# Shaping a minibinder against lumazine synthase

The target was bacterial 6,7-dimethyl-8-ribityllumazine synthase: MRVIEGELDAKGLRFGVVVSRFNGFITEPLMVAAVDTLLRHGAASDDIVVVRVPGAWEIPQAAARLCERPDIDAVIALGCLMRGDTIHFDLIAGEVTKGLGALSRGRVPVAFGVLTTDGLEQSIHRAGAKHGNKGGEAAMAAIEQARVCAALRRGGEGAAATTTGGARPRGKRR

The starting design was a 76-residue minibinder: GFEEIEREAEELLRRFRAVHRALRRGGDDEELRRELIRAKYALYAFMFRFVLKYPDDDELQRLFNELYDEVMARER

Predicted structure:
């Protein structure tokens, strides 16, 4: 049995972070925790692009453009929808989730950090300290999935490299 | 009291401003960029600590709006 898993090592990876300005009191702490998480796991600050958009509706649009860039290894989507903010809460939340879900099945993983809550208090509890922050959690997922996706692509692309390595054991198996 | 909260806010804002100033002066290195993130997080954590406890305090709300606006003005 062969197990493939992604290390929590962001060194050499490039990230696009999309953050909505609407409910910025919540989404900015999400963004800060996400960026802090990336940096703590070895990402260089120059390899992190932060894109601010007006609201959650615009998140899939910006994420799509980032996914098209050959220099991006993962996208992190950060936003906050509170039920009291709009009578179309369920519609907007559904469309954002579906749009990001569709993008995430492409070559570039898209981590989901869009809060859908009943109000400010619930939102604060989910955007709190970095260990309990949904932005930080989305960043962790982005790192892991970037590594998993890369390993899966190397399996398909590395057939010739695996053949050339067949004369010697893999070093890390020791 | 509010005076203690305001004093803590001023200290956190001074820290944020100092790091931002150092980055602008050409001291832009990885450690200063990390310090900027930590300074922002400290400001947001400070605001979260009090906003739930005193949801109807107009002076605190004004203070937190000013802190938030100060941080966002420097994000250009």

The site was largely helical. At one end, target Phe25, Ile26, Pro29 and Ile124 formed a hydrophobic patch. From there the surface ran past Val32, Asp36, Leu39 and Arg40 to a polar loop bearing Ser45 and Asp46. The binder laid its second helix along this stretch, with its third helix near target Gly24, Glu28 and Arg52.

All structures and binding effects described here were computed, and none was measured. Each trial mutated the baseline, meaning the best design so far, and was compared with it.

## Trial 1: I37T/R38E

I37T/R38E ranked far worse than the starting design. Binder Ile37 had rested against target Val35 and Asp36, while binder Arg38 sat near the like-charged target Arg40. The variant could not be placed reliably. Glutamate should have eased the repulsion, so the smaller, polar threonine was a plausible but unproven cause.

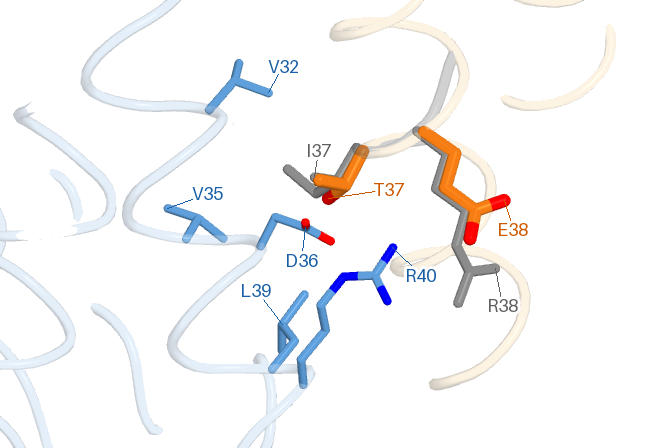
I37T/R38E laid onto the earlier pose near target Val35, Asp36 and Arg40, with old side chains gray, new ones orange and target residues blue. Each close-up shows one of several predicted models, with close polar atoms joined by dashes; only those that persist from model to model count as bonds in the text.

## Trial 2: Y41R/E75Y

Y41R/E75Y was predicted to be harmless but offered no gain, so it was not kept. Binder Arg41 exchanged tyrosine's hydrogen bond to the target Gly128 backbone for a salt bridge with target Asp36. Near the binder's C-terminus, Tyr75 lay against target Arg52, replacing a salt bridge. Gains and losses may have cancelled.

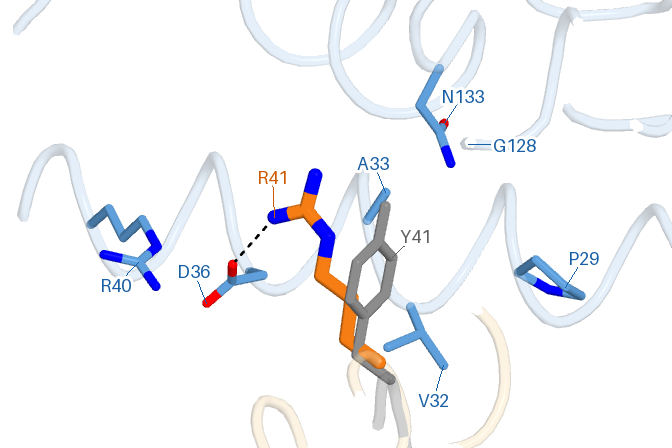
Y41R beside target Val32, Asp36, Arg40 and Gly128.

## Trial 3: R33T/R38L

R33T/R38L ranked about the same, leaving the baseline in place. Binder Thr33 still touched target Ser45 but lacked arginine's salt bridge to target Asp46. Binder Leu38 removed a positive charge near target Arg40 while only grazing the surface. That salt bridge seemed dispensable, at least in this combination.

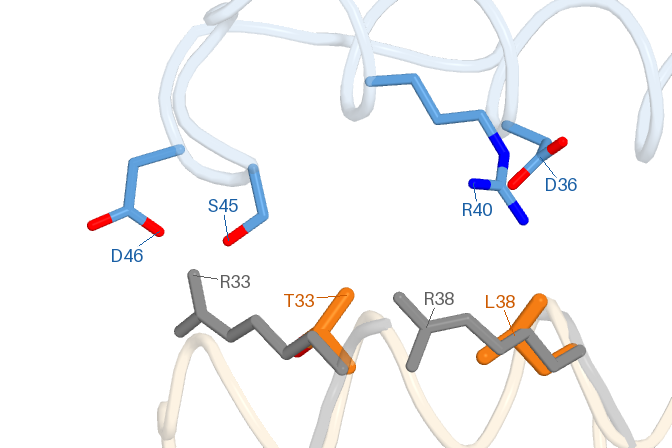
R33T/R38L with target Asp36, Arg40, Ser45 and Asp46.

## Trial 4: R34W/L52H

R34W/L52H was predicted to weaken binding greatly and was discarded. Toward opposite ends of the binder's second helix, Arg34 had contacted target Leu39, and Leu52 had met target Glu121 and Ile124. No dependable pose emerged, so tryptophan's bulk and histidine's polarity both remained possible causes.

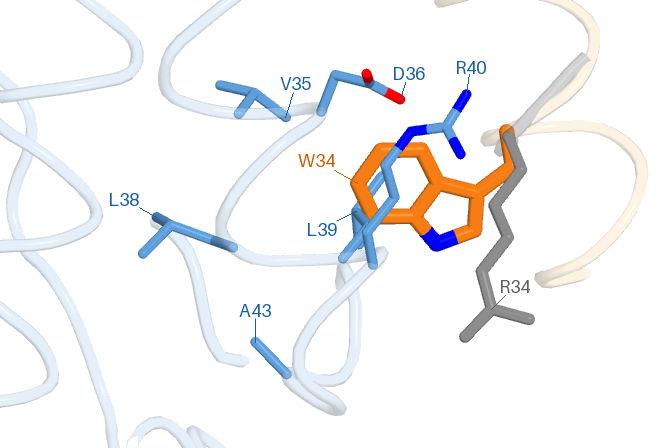
R34W superimposed on the earlier pose, near target Leu39, Arg40 and Ala43.

## Trial 5: I37H/Y41E

With I37H/Y41E, the design ranked far worse and was set aside. Binder Ile37 and Tyr41 had covered target Val35 and Val32 in the middle of the site. The variant's placement was uncertain, but a glutamate near target Asp36 could have introduced repulsion while covering Val32 poorly.

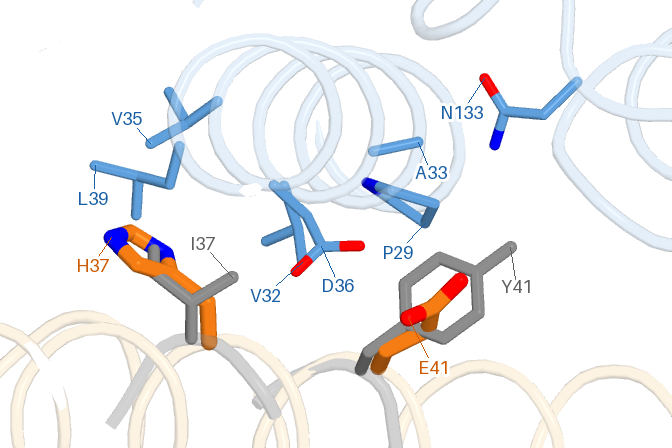
I37H/Y41E near target Val32, Val35 and Asp36.

## Trial 6: Y41L/M47R

Y41L/M47R was predicted to be very harmful, and the starting design remained the baseline. Leucine could not reproduce binder Tyr41's hydrogen bond to target Gly128, and arginine put a charge where binder Met47 had met target Phe25. Without a trustworthy pose, either explanation was only an inference.

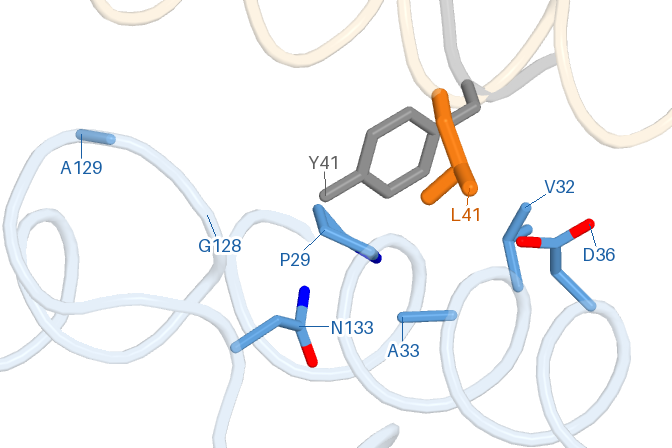
Y41L beside target Pro29, Val32 and Gly128.

## Trial 7: E30D/M47V

E30D/M47V left the ranking essentially unchanged and was not adopted. Binder Asp30 preserved glutamate's hydrogen bonding to the side chain and backbone of target Ser45. Binder Val47 hardly reached target Phe25, suggesting that methionine's contact there was not essential.

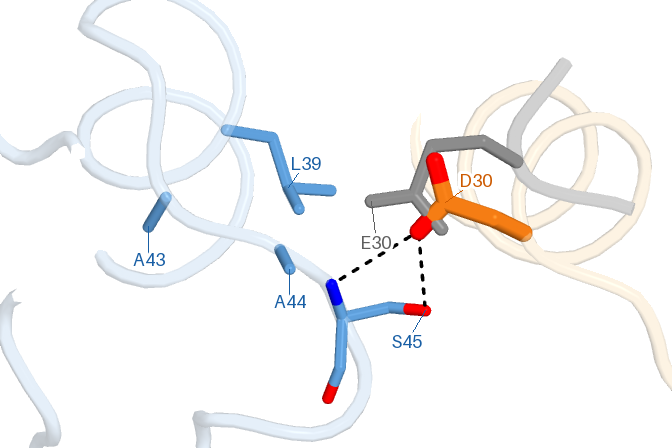
E30D next to target Ala43, Ala44 and Ser45.

## Trial 8: Y41H/Y68W

Y41H/Y68W ranked better and became the baseline. Binder His41 gave up the bond to target Gly128, but lay against target Val32, Ala33 and Asp36 and hydrogen-bonded to that aspartate. On the third helix, binder Trp68 kept tyrosine's contacts with target Gly24 and Glu28 and extended to Phe25 and Pro29, although binder Met47 and Val51 lost touch with Phe25. A hydrogen-bond donor suited the acid and a broad ring suited the hydrophobic patch, so either mutation could have helped.

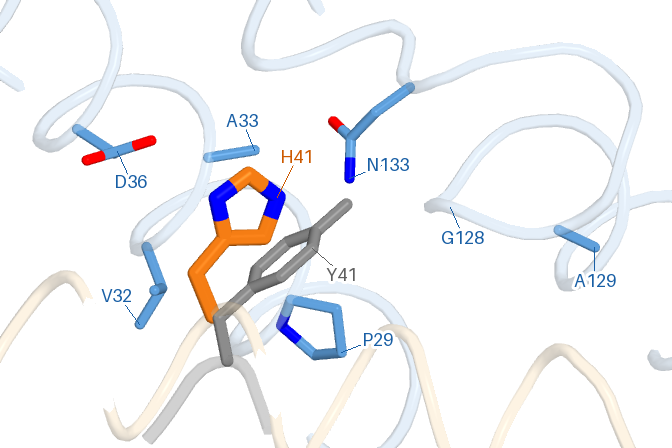
Y41H with target Val32, Ala33, Asp36 and Gly128.

## Trial 9: I37Y/Y44T

I37Y/Y44T was predicted to strengthen binding, and both mutations were carried forward. Binder Tyr37 retained isoleucine's contacts with target Val35, Asp36 and Leu39 and also reached Val32. Binder Thr44 touched only target Pro29, whereas tyrosine had also met Glu28 and Val32. Moving aromatic bulk along the helix may have improved the fit, even though binder Arg33 lost its salt bridge to target Asp46.

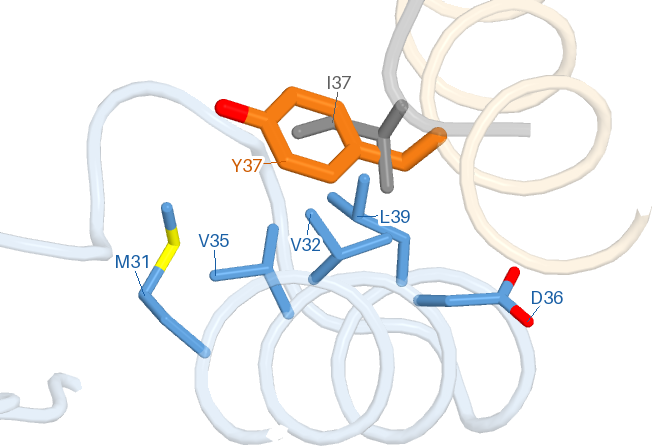
I37Y alongside target Val32, Val35, Asp36 and Leu39.

## Trial 10: L36F/M72Q

L36F/M72Q ranked better, so both mutations joined the baseline. Binder position 36 had no persistent target contact before or after, and binder Gln72 lost methionine's contacts with target Glu28 and Val32. Elsewhere, binder Arg33 regained its salt bridge and binder Met47 returned to target Phe25, while binder Tyr37 left target Val32. The mutated residues' own contacts did not explain the improvement, which may have been indirect.

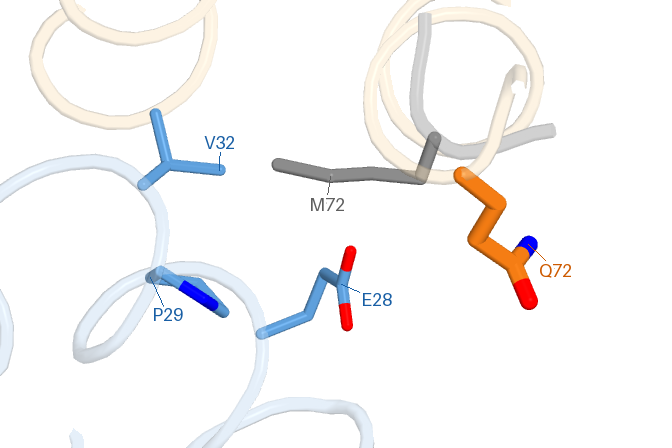
M72Q near target Glu28, Pro29 and Val32.

## Trial 11: F48L/E75S

F48L/E75S was predicted to be harmful and was dropped. Binder Phe48 had nestled among target Phe25, Ile26, Pro29, Ile124, Ala127 and Gly128, and leucine no longer reached Ile26 or Gly128. Target Glu28 gained a hydrogen bond from binder Ser75 and a salt bridge from binder Lys40, but these apparently could not offset a less completely filled hydrophobic patch.

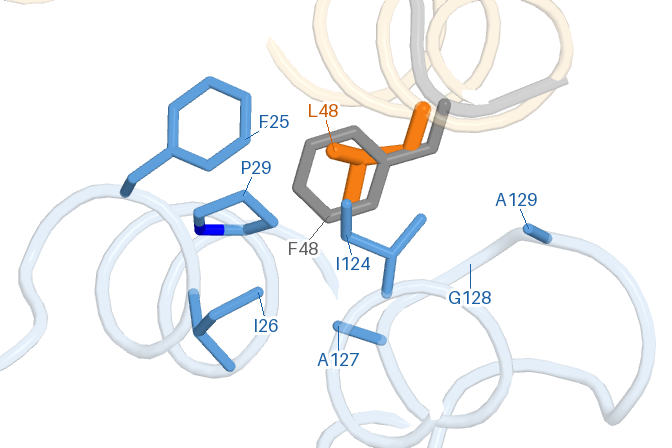
F48L among target Phe25, Ile26, Pro29, Ile124 and Gly128.

## Trial 12: T44Y/F48L

T44Y/F48L ranked worse, and the baseline held. Restoring binder Tyr44 recovered contacts with target Glu28 and Val32, while binder Leu48 again fell short of target Ile26 and Gly128. The repeated loss pointed toward the missing phenylalanine ring, although F48L was never tested alone.

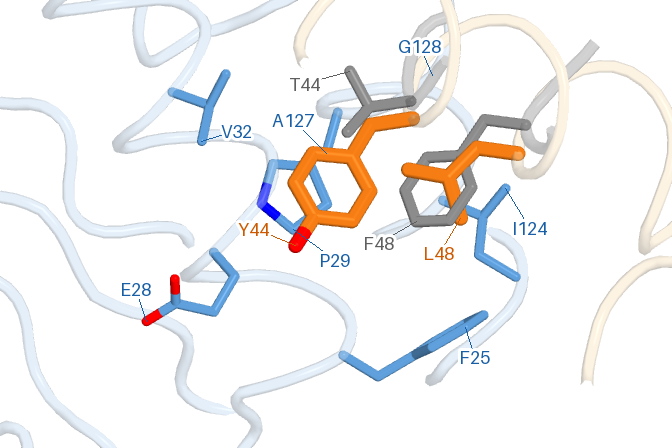
T44Y/F48L with target Phe25, Glu28, Pro29, Val32 and Ile124.

## Trial 13: F48I/L52V

F48I/L52V was predicted to weaken binding sharply and was rejected. Binder Ile48 lost target Phe25, Ile26 and Ala127 while picking up Ala129, and binder Val52 lost target Glu121. Both replacements were smaller and branched close to the backbone, which probably limited their reach across the patch.

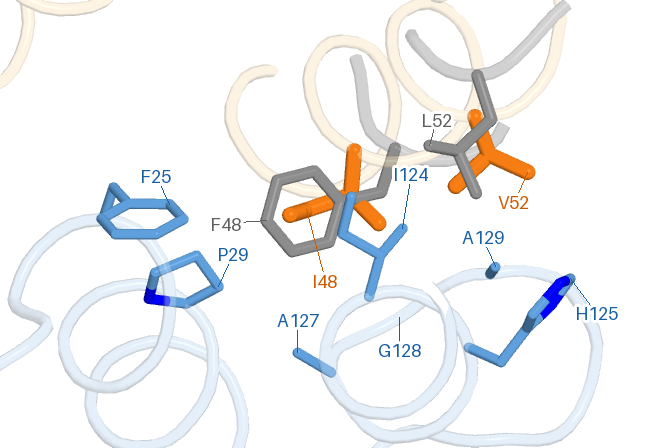
F48I/L52V near target Phe25, Pro29, Ile124 and His125.

## Trial 14: R38Q/L52Y

R38Q/L52Y ranked far worse and was not retained. Binder Arg38 had leaned on target Arg40 despite their like charges, and binder Leu52 had fitted against target Glu121, Ile124 and His125. The variant yielded no credible placement. Tyrosine may have crowded that target helix, but the glutamine could also have contributed.

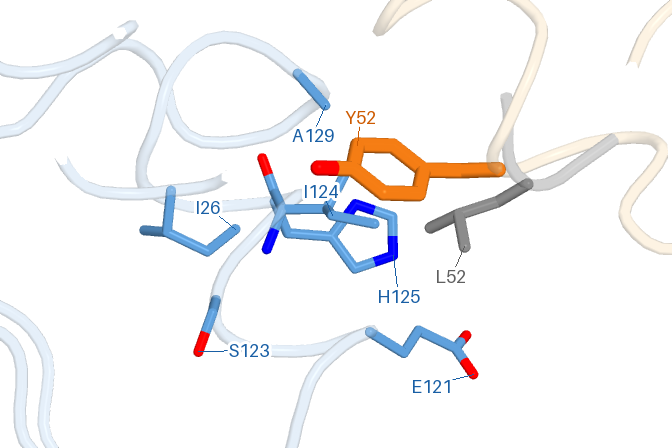
L52Y overlaid on the earlier pose beside target Glu121, Ile124 and His125.

## Trial 15: R38Q/H41W

R38Q/H41W was predicted to be strongly harmful, leaving the baseline unchanged. Binder Gln38 only brushed target Asp36 and Arg40. Binder Trp41 kept histidine's packing and reached target Asn133, but lost the hydrogen bond to target Asp36. That loss may have mattered, though R38Q, shared with the previous trial, was also suspect.

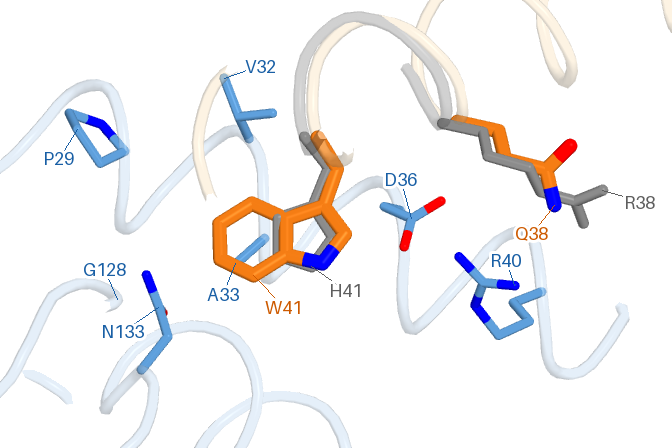
R38Q/H41W with target Val32, Asp36, Arg40 and Asn133.

## The final design and what the target wants

The best design came from trial 10, carried L36F/I37Y/Y41H/Y44T/Y68W/M72Q, and ranked far better than the start: GFEEIEREAEELLRRFRAVHRALRRGGDDEELRREFYRAKHALTAFMFRFVLKYPDDDELQRLFNELWDEVQARER

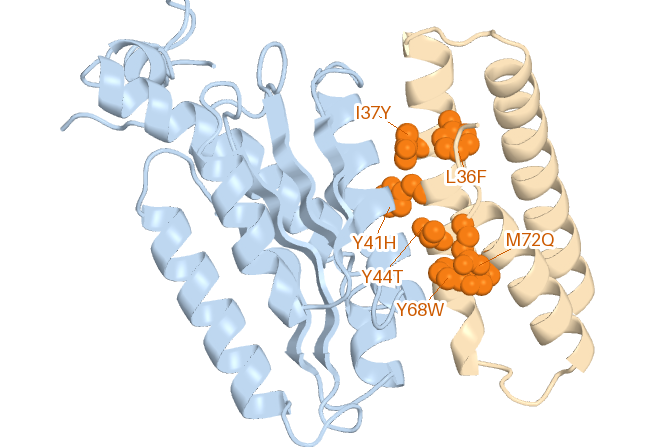
The final complex, with the target pale blue, the binder pale orange and side chains that differ from the start as orange spheres.

The final interface was modelled with confidence, but because mutations came in pairs, individual preferences remained inferences. The predictions favored aromatic coverage of the patch around target Phe25 and Pro29 by binder Phe48 and Trp68, with binder Leu52 against target Ile124. In the middle, they favored binder Tyr37 over target Val35 and Leu39, paired with a small threonine at binder position 44. Binder position 41 seemed to need both packing on target Val32 and a polar bond, as histidine made to target Asp36. At the loop, either acidic residue at binder position 30 could hydrogen-bond to target Ser45. Binder Phe36 and Gln72 were favored together despite lacking lasting target contacts.

The predictions disfavored variants that shrank binder Phe48, replaced Leu52, put threonine or histidine at position 37, or put glutamate, leucine or tryptophan at position 41. Replacing binder Arg38 never accompanied a gain, despite its apparent charge conflict with target Arg40. Overall, they favored keeping the hydrophobic patch filled over adding salt bridges at its edge.